Biochemist: The target is phosphoribosylformylglycinamidine synthase subunit PurS, from Bacteria candidate phyla: MFKVKIYISLKEGVADPQGITIKNALDSLGYSGVERVRYGKYLQVYLKNSDKKKLQKKIDDMCKKILVNPVIESYEYEIEEVK

The starting nanobody is: QVQLQESGGGTVQPGGSLKLSCSAAPELTLSDYNAGWFRQAPGQEREFVAGIRPIGGSTYYADSVKGRFTISRDNAMNAVYLQMNSVKAEDTAVYYCAASRAWFDGNSDYLIDYWGQGTQVTVSS

This is the structural model for those sequences.
């Protein structure tokens, strides 16, 4: 079985209201030195074992069609084989 | 057709320096990918050299080049670079630019989305 760890974040320059809200809260609680907060998504997708080359195409297809908004977000992933 | 184009290869003496460049086609936004370099010496398998992550820009290197090579990215130029310092005869290889949504690991060539054509680096006296 493959565990696909997918890291999704906003592209540079895209507005991030959740990140701004979190930064403002940290400032209000007295945390100094917080220059910026960027909010993102983390997905763990578990897939049955298959041909590794087909696996890459399947992951990219799922990301592009459903998991990621390619206009405002970027993604990267790591594949871990698990039992 | 060609999405990644390498340049800067050539002959360099041991202990010398060389800078490789890789430019991506406009339809390929290189800053969205793990970008990096692999190399292949004659009779050897292609091996990972260096990579730079899209988010945060963290760099990572094969042990054999750590401390001698530096990877960098210029998002405005849609390019990635490999500064090769203190080169050794063992660094003689064809160097390939690579880009992938997947993280590069030791046997990650099946995960590469785009390969360059390769540029020859020869270390000889």
């Amino acid at each position: 079985m493959f565990k696909v760890k997918i890291y999704i974040s906003l592209k540079e320059g895209v507005a991030d209201p959740q990140g701004i809200t979190i930064k403002n809260a940290l400032d209000s609680l007295g945390y100094s030195g917080v220059e910026r907060v960027r909010y993102g998504k983390y997905l763990q997708v578990y897939l049955k074992n298959s041909d590794k080359k087909k696996l890459q195409k399947k992951i990219d297809d799922m990301c592009k069609k459903i998991l990621v908004n390619p206009v405002i977000e970027s993604y990267e992933y790591e594949i871990e084989e698990v039992k | 057709q060609v999405q990644l184009q390498e340049s800067g290869g050539g002959t360099v003496q041991p202990g010398g320096s060389l800078k490789l460049s890789c430019s991506a086609a406009p339809e390929l936004t290189l800053s969205d990918y793990n970008a990096g370099w692999f190399r292949q010496a004659p009779g050897q398998e292609r091996e990972f050299v260096a990579g730079i992550r899209p988010i945060g820009g963290s760099t990572y290197y094969a042990d054999s080049v750590k401390g001698r090579f530096t990877i960098s990215r210029d998002n405005a130029m849609n390019a990635v670079y490999l500064q090769m310092n203190s080169v050794k005869a063992e660094d003689t290889a064809v160097y390939y630019c690579a880009a992938s949504r997947a993280w590069f690991d030791g046997n990650s060539d099946y995960l590469i989305d785009y390969w360059g054509q390769g540029t020859q680096v020869t270390v000889s006296s």

Structural biologist: All structures and binding outcomes here are computer predictions, not measurements.

Biochemist: Numbering sequentially along each chain, what does the binder mutation Y110N in CDR3 do?

Structural biologist: The starting design has no reliable pose, so Y110's partners are unknown. The mutation is predicted to be neutral, and the start remains the current lead. N110 makes no consistent contact with the target.

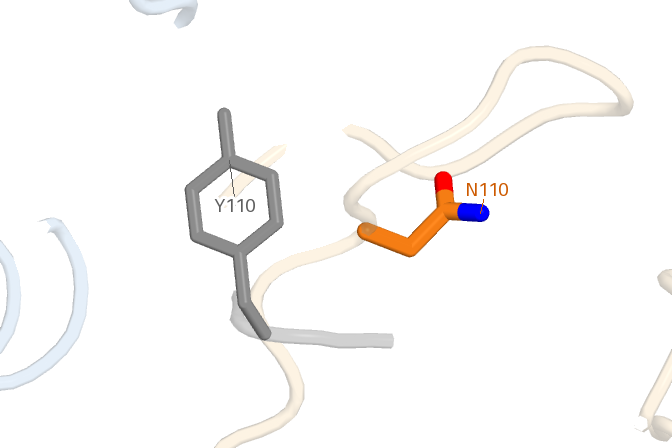
Y110N, with the old binder laid onto the new pose, the old side chain gray and the new orange; target residues, blue in close-ups, are too distant to appear. The close-ups each come from a single predicted structure, whose polar contacts are dashed; the text goes by what most predictions agree on, which may be fewer bonds.

Biochemist: What about N34T in CDR1, P54T in CDR2 and Y110H together?

Structural biologist: Again the original contacts are unknown. The mutant is predicted to be harmless but no better, and is set aside. T34 hydrogen-bonds to target E76, T54 rests against E76 with a backbone hydrogen bond, and H110 meets target K52. These contacts don't explain the lack of gain.

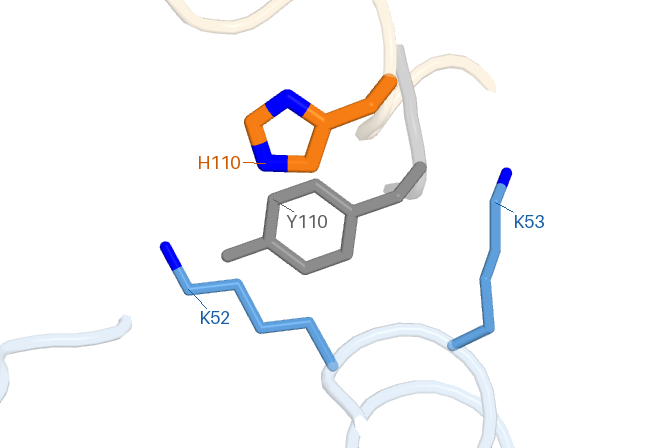
Y110H, with target K52 and K53.

Biochemist: And reversing a CDR3 charge with D113K?

Structural biologist: D113 has no assignable partners in the starting design. The computed effect is negligible, so aspartate stays. The mutant also lacks a dependable pose, leaving no contacts to interpret.

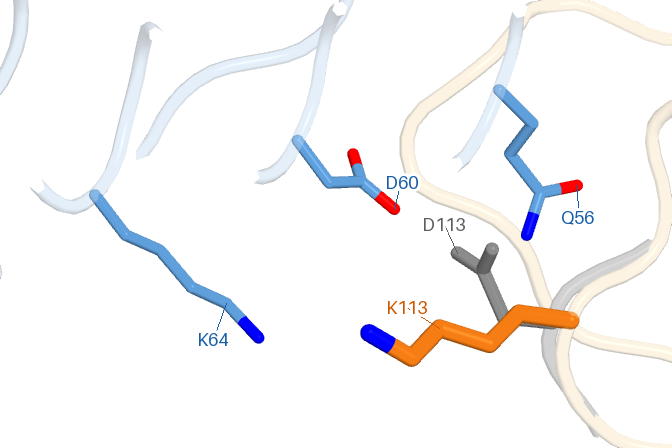
D113K, with target Q56, D60 and K64.

Biochemist: What happens with A102L, also in CDR3?

Structural biologist: The alanine's contacts are likewise unknown. Leucine is predicted to stabilize the complex, and this mutant becomes the current lead. L102 lies against target Q56, on a helix, and Y77, E78 and I79, on a strand. Its larger nonpolar side chain probably anchors the loop by covering surface that a methyl group cannot reach.

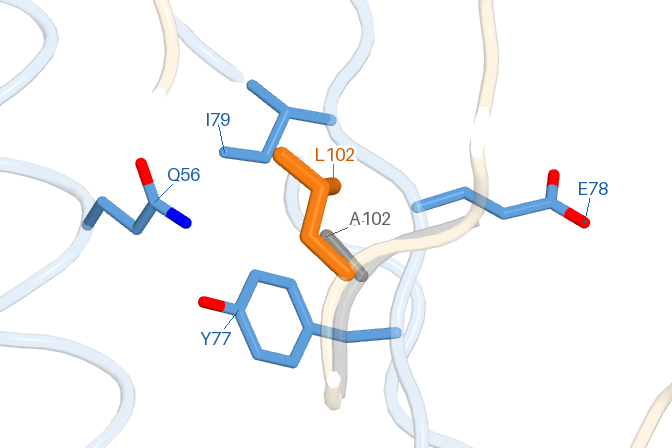
A102L, with target Q56, Y77, E78 and I79.

Biochemist: How does that design respond to R53V, L102I and N107T?

Structural biologist: R53 in CDR2 forms salt bridges with target E76 and E78, L102 has the contacts just described, and N107 in CDR3 grazes target K52. The combination is computed to be unfavorable and is dropped. No reliable pose remains. Losing the salt bridges is a plausible cause, but isoleucine's different branching or T107 could contribute.

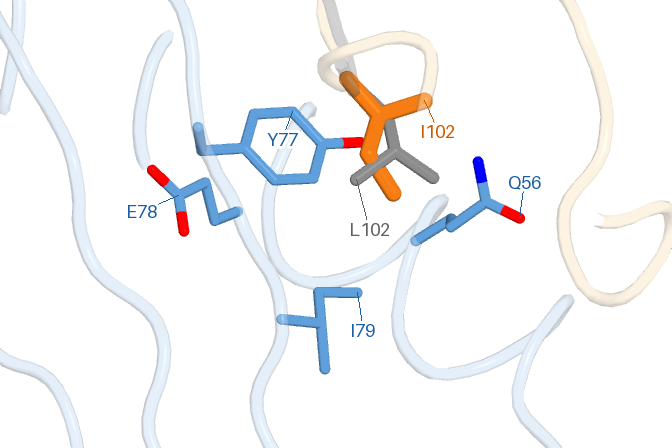
L102I, with target Q56, Y77, E78 and I79.

Biochemist: What about P54L in CDR2?

Structural biologist: P54 rests against target E76. The mutation is predicted to be helpful and joins A102L in the current lead. L54 spreads across target S74, Y75 and E76. Binder I55 gains contact and a backbone hydrogen bond with E76, while binder D32 trades simple contact with S74 for a hydrogen bond. Replacing the rigid proline may let the loop settle along the strand, with leucine covering more of it.

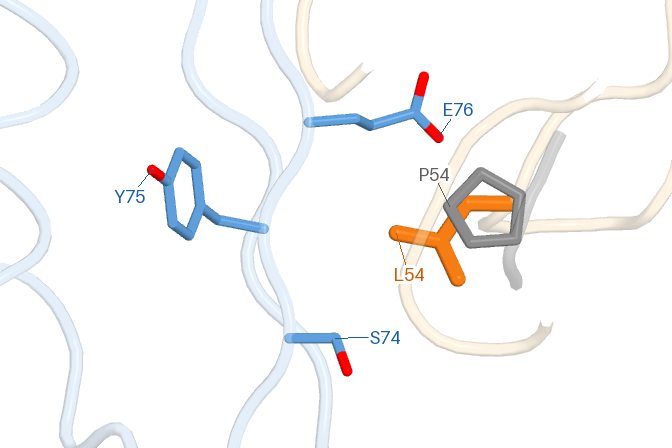
P54L, with target S74, Y75 and E76.

Biochemist: Back at binder position 110, what does Y110T do?

Structural biologist: Y110 now leans on target K52 and I79. Threonine is predicted to be tolerated, without benefit, so tyrosine stays. T110 only brushes target Q56, suggesting that the ring's contacts contribute little.

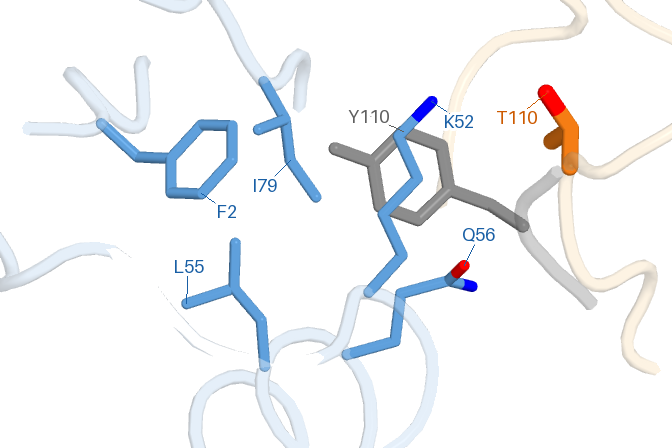
Y110T, with target F2, K52, L55, Q56 and I79.

Biochemist: And N34D with the CDR3 mutations R101F and D105W?

Structural biologist: N34 touches and hydrogen-bonds to target E76. R101 lies along target Y75 and Y77, pairing backbones with Y77, while D105 has no regular partner. This mutant is predicted to be severely damaging and is discarded. It cannot be placed reliably. D34 may repel E76, or the new aromatic rings may disturb CDR3, but their effects cannot be separated.

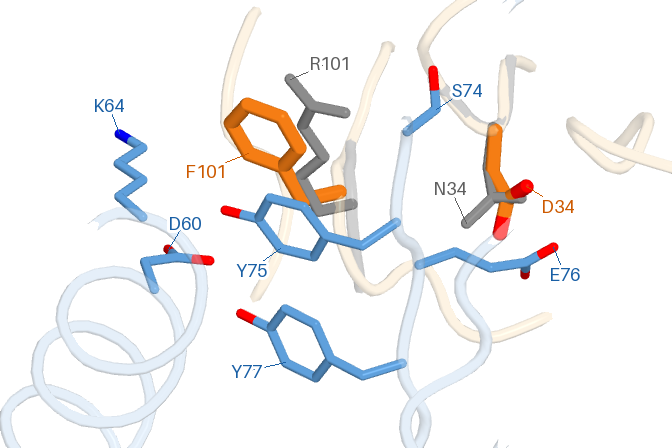
R101F and N34D laid onto the earlier design's pose, with target D60, K64 and S74 through Y77.

Biochemist: What does L102Y do alone?

Structural biologist: In the current lead, L102 sits against target Y77, E78 and I79. Tyrosine is predicted to destabilize the complex, so leucine stays. Y102 keeps Y77 and I79 but loses E78, although binder W103 picks up E78 and binder D113 hydrogen-bonds to target Q56. The long, flat ring probably fits this spot less well than leucine.

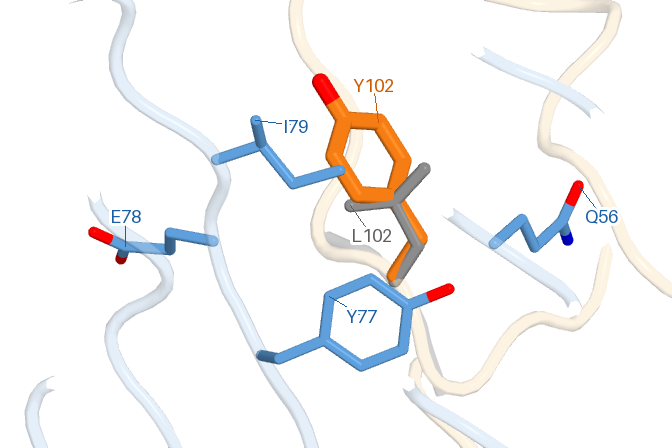
L102Y, with target Q56, Y77, E78 and I79.

Biochemist: How about R53I, L54F and L111V?

Structural biologist: R53 bridges target E76 and E78, and L54 covers target S74 through E76. L111 in CDR3 touches target K53 and makes a backbone hydrogen bond to target Q56. The set is computed to be strongly unfavorable, leaving the current lead unchanged. The pose becomes uncertain. Removing arginine's charge is again a suspect, though the bulkier F54 or shorter V111 may also matter.

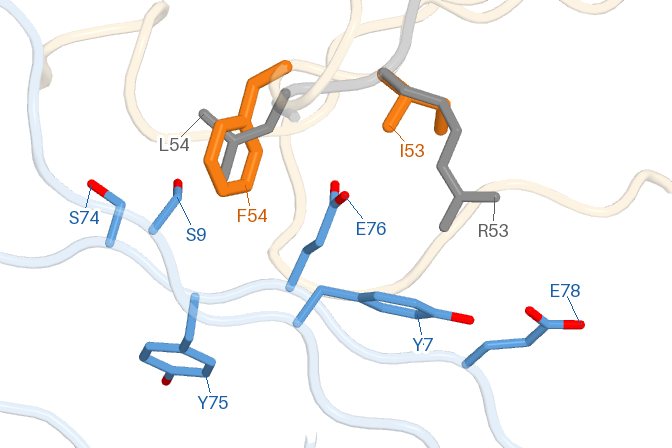
L54F and R53I, with target Y7, S9, S74, Y75, E76 and E78.

Biochemist: What comes of N107D?

Structural biologist: N107 makes only glancing contact with K52 on the target helix. Aspartate is predicted to be advantageous and enters the current lead. D107 forms a salt bridge with that lysine. Since asparagine and aspartate are nearly the same size, the added charge is the likely reason.

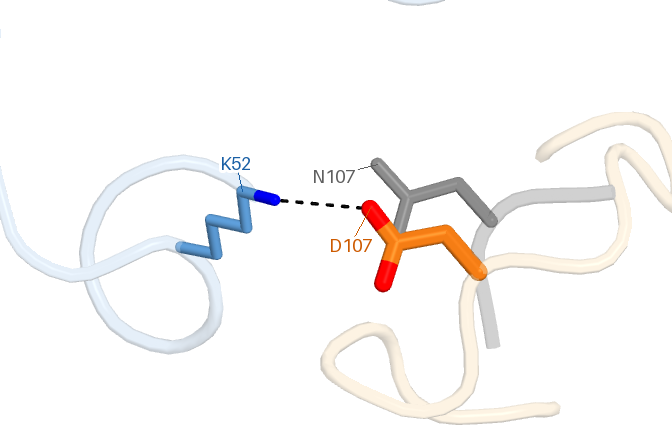
N107D, with target K52.

Biochemist: And N34P in CDR1?

Structural biologist: N34 still touches and hydrogen-bonds to target E76. Proline is predicted to be harmless, with no real gain, and is not adopted here. P34 touches E76 without the hydrogen bond. Binder L54 gains a backbone hydrogen bond to E76, while binder I55 loses its packing there and binder D32 loses its hydrogen bond to target S74. These changes may roughly cancel.

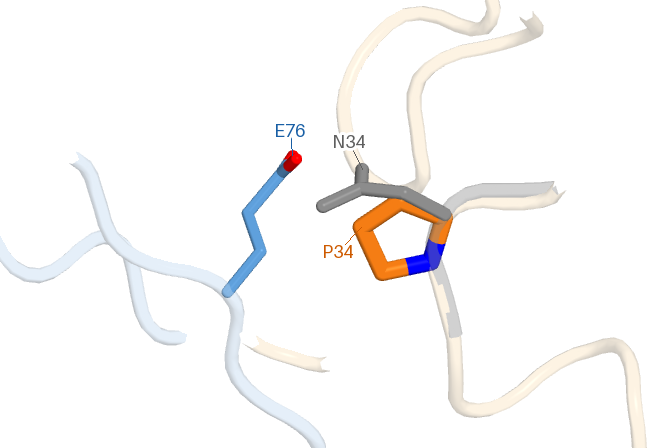
N34P, with target E76.

Biochemist: What if N34P comes with A35M and G106S?

Structural biologist: N34 has its bond to target E76, whereas A35 in CDR1 and G106 in CDR3 have no persistent partners. The computed outcome is essentially unchanged, and the current lead stands. Contacts shift as with N34P alone. Neither M35 nor S106 engages the target steadily, which may be why they add nothing evident.

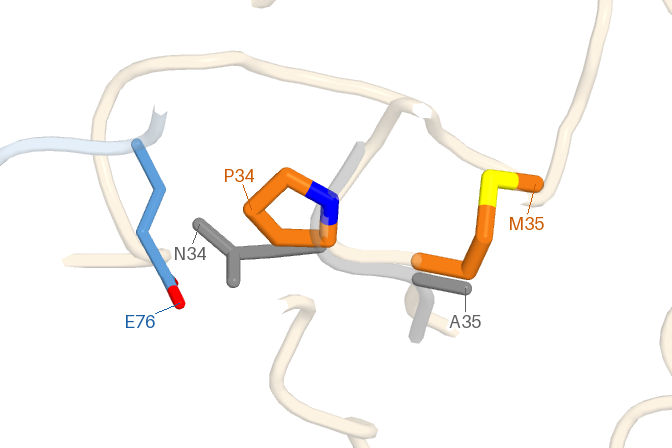
N34P and A35M, with target E76.

Biochemist: What about R53E, I55V and L111F?

Structural biologist: R53 pairs with target E76 and E78. I55 in CDR2 covers target Y7, I8, S9 and E76, with a backbone hydrogen bond to E76, and L111 meets target K53 and Q56. The mutant is predicted to destabilize the complex greatly and is rejected. No trustworthy pose emerges. E53 would probably repel both target glutamates, though the other mutations may share the blame.

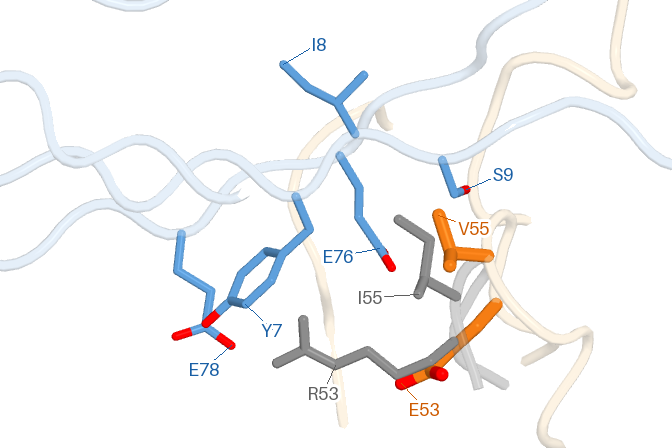
I55V and R53E, with target Y7, I8, S9, E76 and E78.

Biochemist: How does D109S in CDR3 fare?

Structural biologist: D109 lies against target K52 and forms a salt bridge with it. Serine is predicted to be tolerated but no improvement, so aspartate remains. S109 keeps the contact without the charge pairing. Perhaps binder D107 already satisfies that lysine.

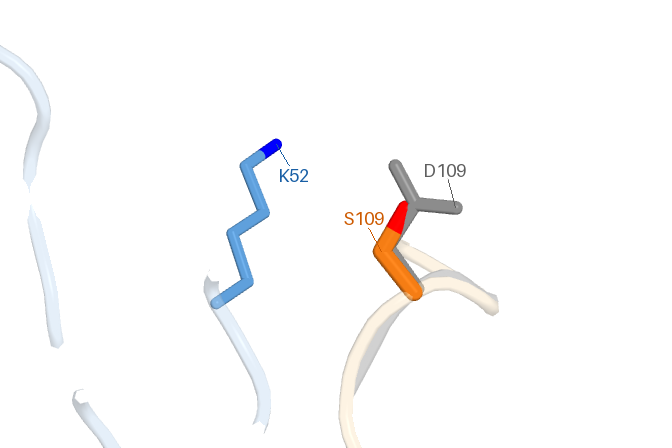
D109S, with target K52.

Biochemist: And N34P and A35M with D105S?

Structural biologist: N34 hydrogen-bonds to target E76, A35 has no regular partner, and D105 just skims target I79. This combination is computed to be favorable and becomes the current lead. P34 touches E76, its surroundings shift as with N34P alone, and neither M35 nor S105 holds a target contact. Comparison with the G106S combination points toward D105S, but it never appears alone, and the contacts don't explain the gain.

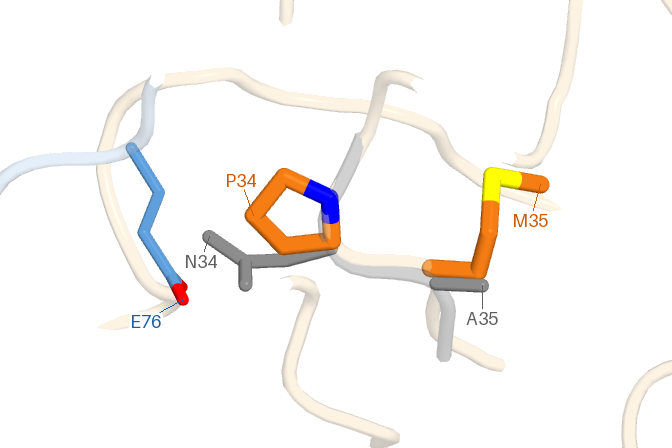
N34P and A35M, with target E76.

Biochemist: Which design comes out best overall?

Structural biologist: The one carrying N34P, A35M, P54L, A102L, D105S and N107D. It has a confidently modelled interface and is computed to be far more favorable than the start: QVQLQESGGGTVQPGGSLKLSCSAAPELTLSDYPMGWFRQAPGQEREFVAGIRLIGGSTYYADSVKGRFTISRDNAMNAVYLQMNSVKAEDTAVYYCAASRLWFSGDSDYLIDYWGQGTQVTVSS

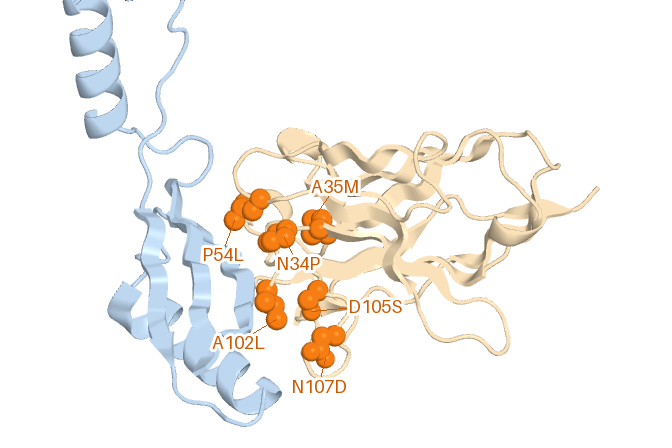
The whole final complex, with the target pale blue, the binder pale orange and side chains that differ from the start as orange spheres.

Biochemist: So what does this target want from a binder?

Structural biologist: The predictions favor a binder that grips the target strand from S74 to I79. Leucines at binder positions 54 and 102 cover it, each supported by a single mutation. Binder R101 and W103 pair their backbones with target Y77, while binder I55 reaches the strand bearing Y7 through S9.

Around that core, they favor complementary charges. The clearest case is aspartate at binder 107, facing target K52. Arginine at binder 53 suits target E76 and E78, and binder D32 pairs with target K11. Binder positions 34, 109 and 110 appear more forgiving.

The predictions argue against tyrosine at binder 102. They also caution against replacing binder R53, or combining an acid at 34 with aromatics at 101 and 105, although those warnings rest on mutants with several changes at once.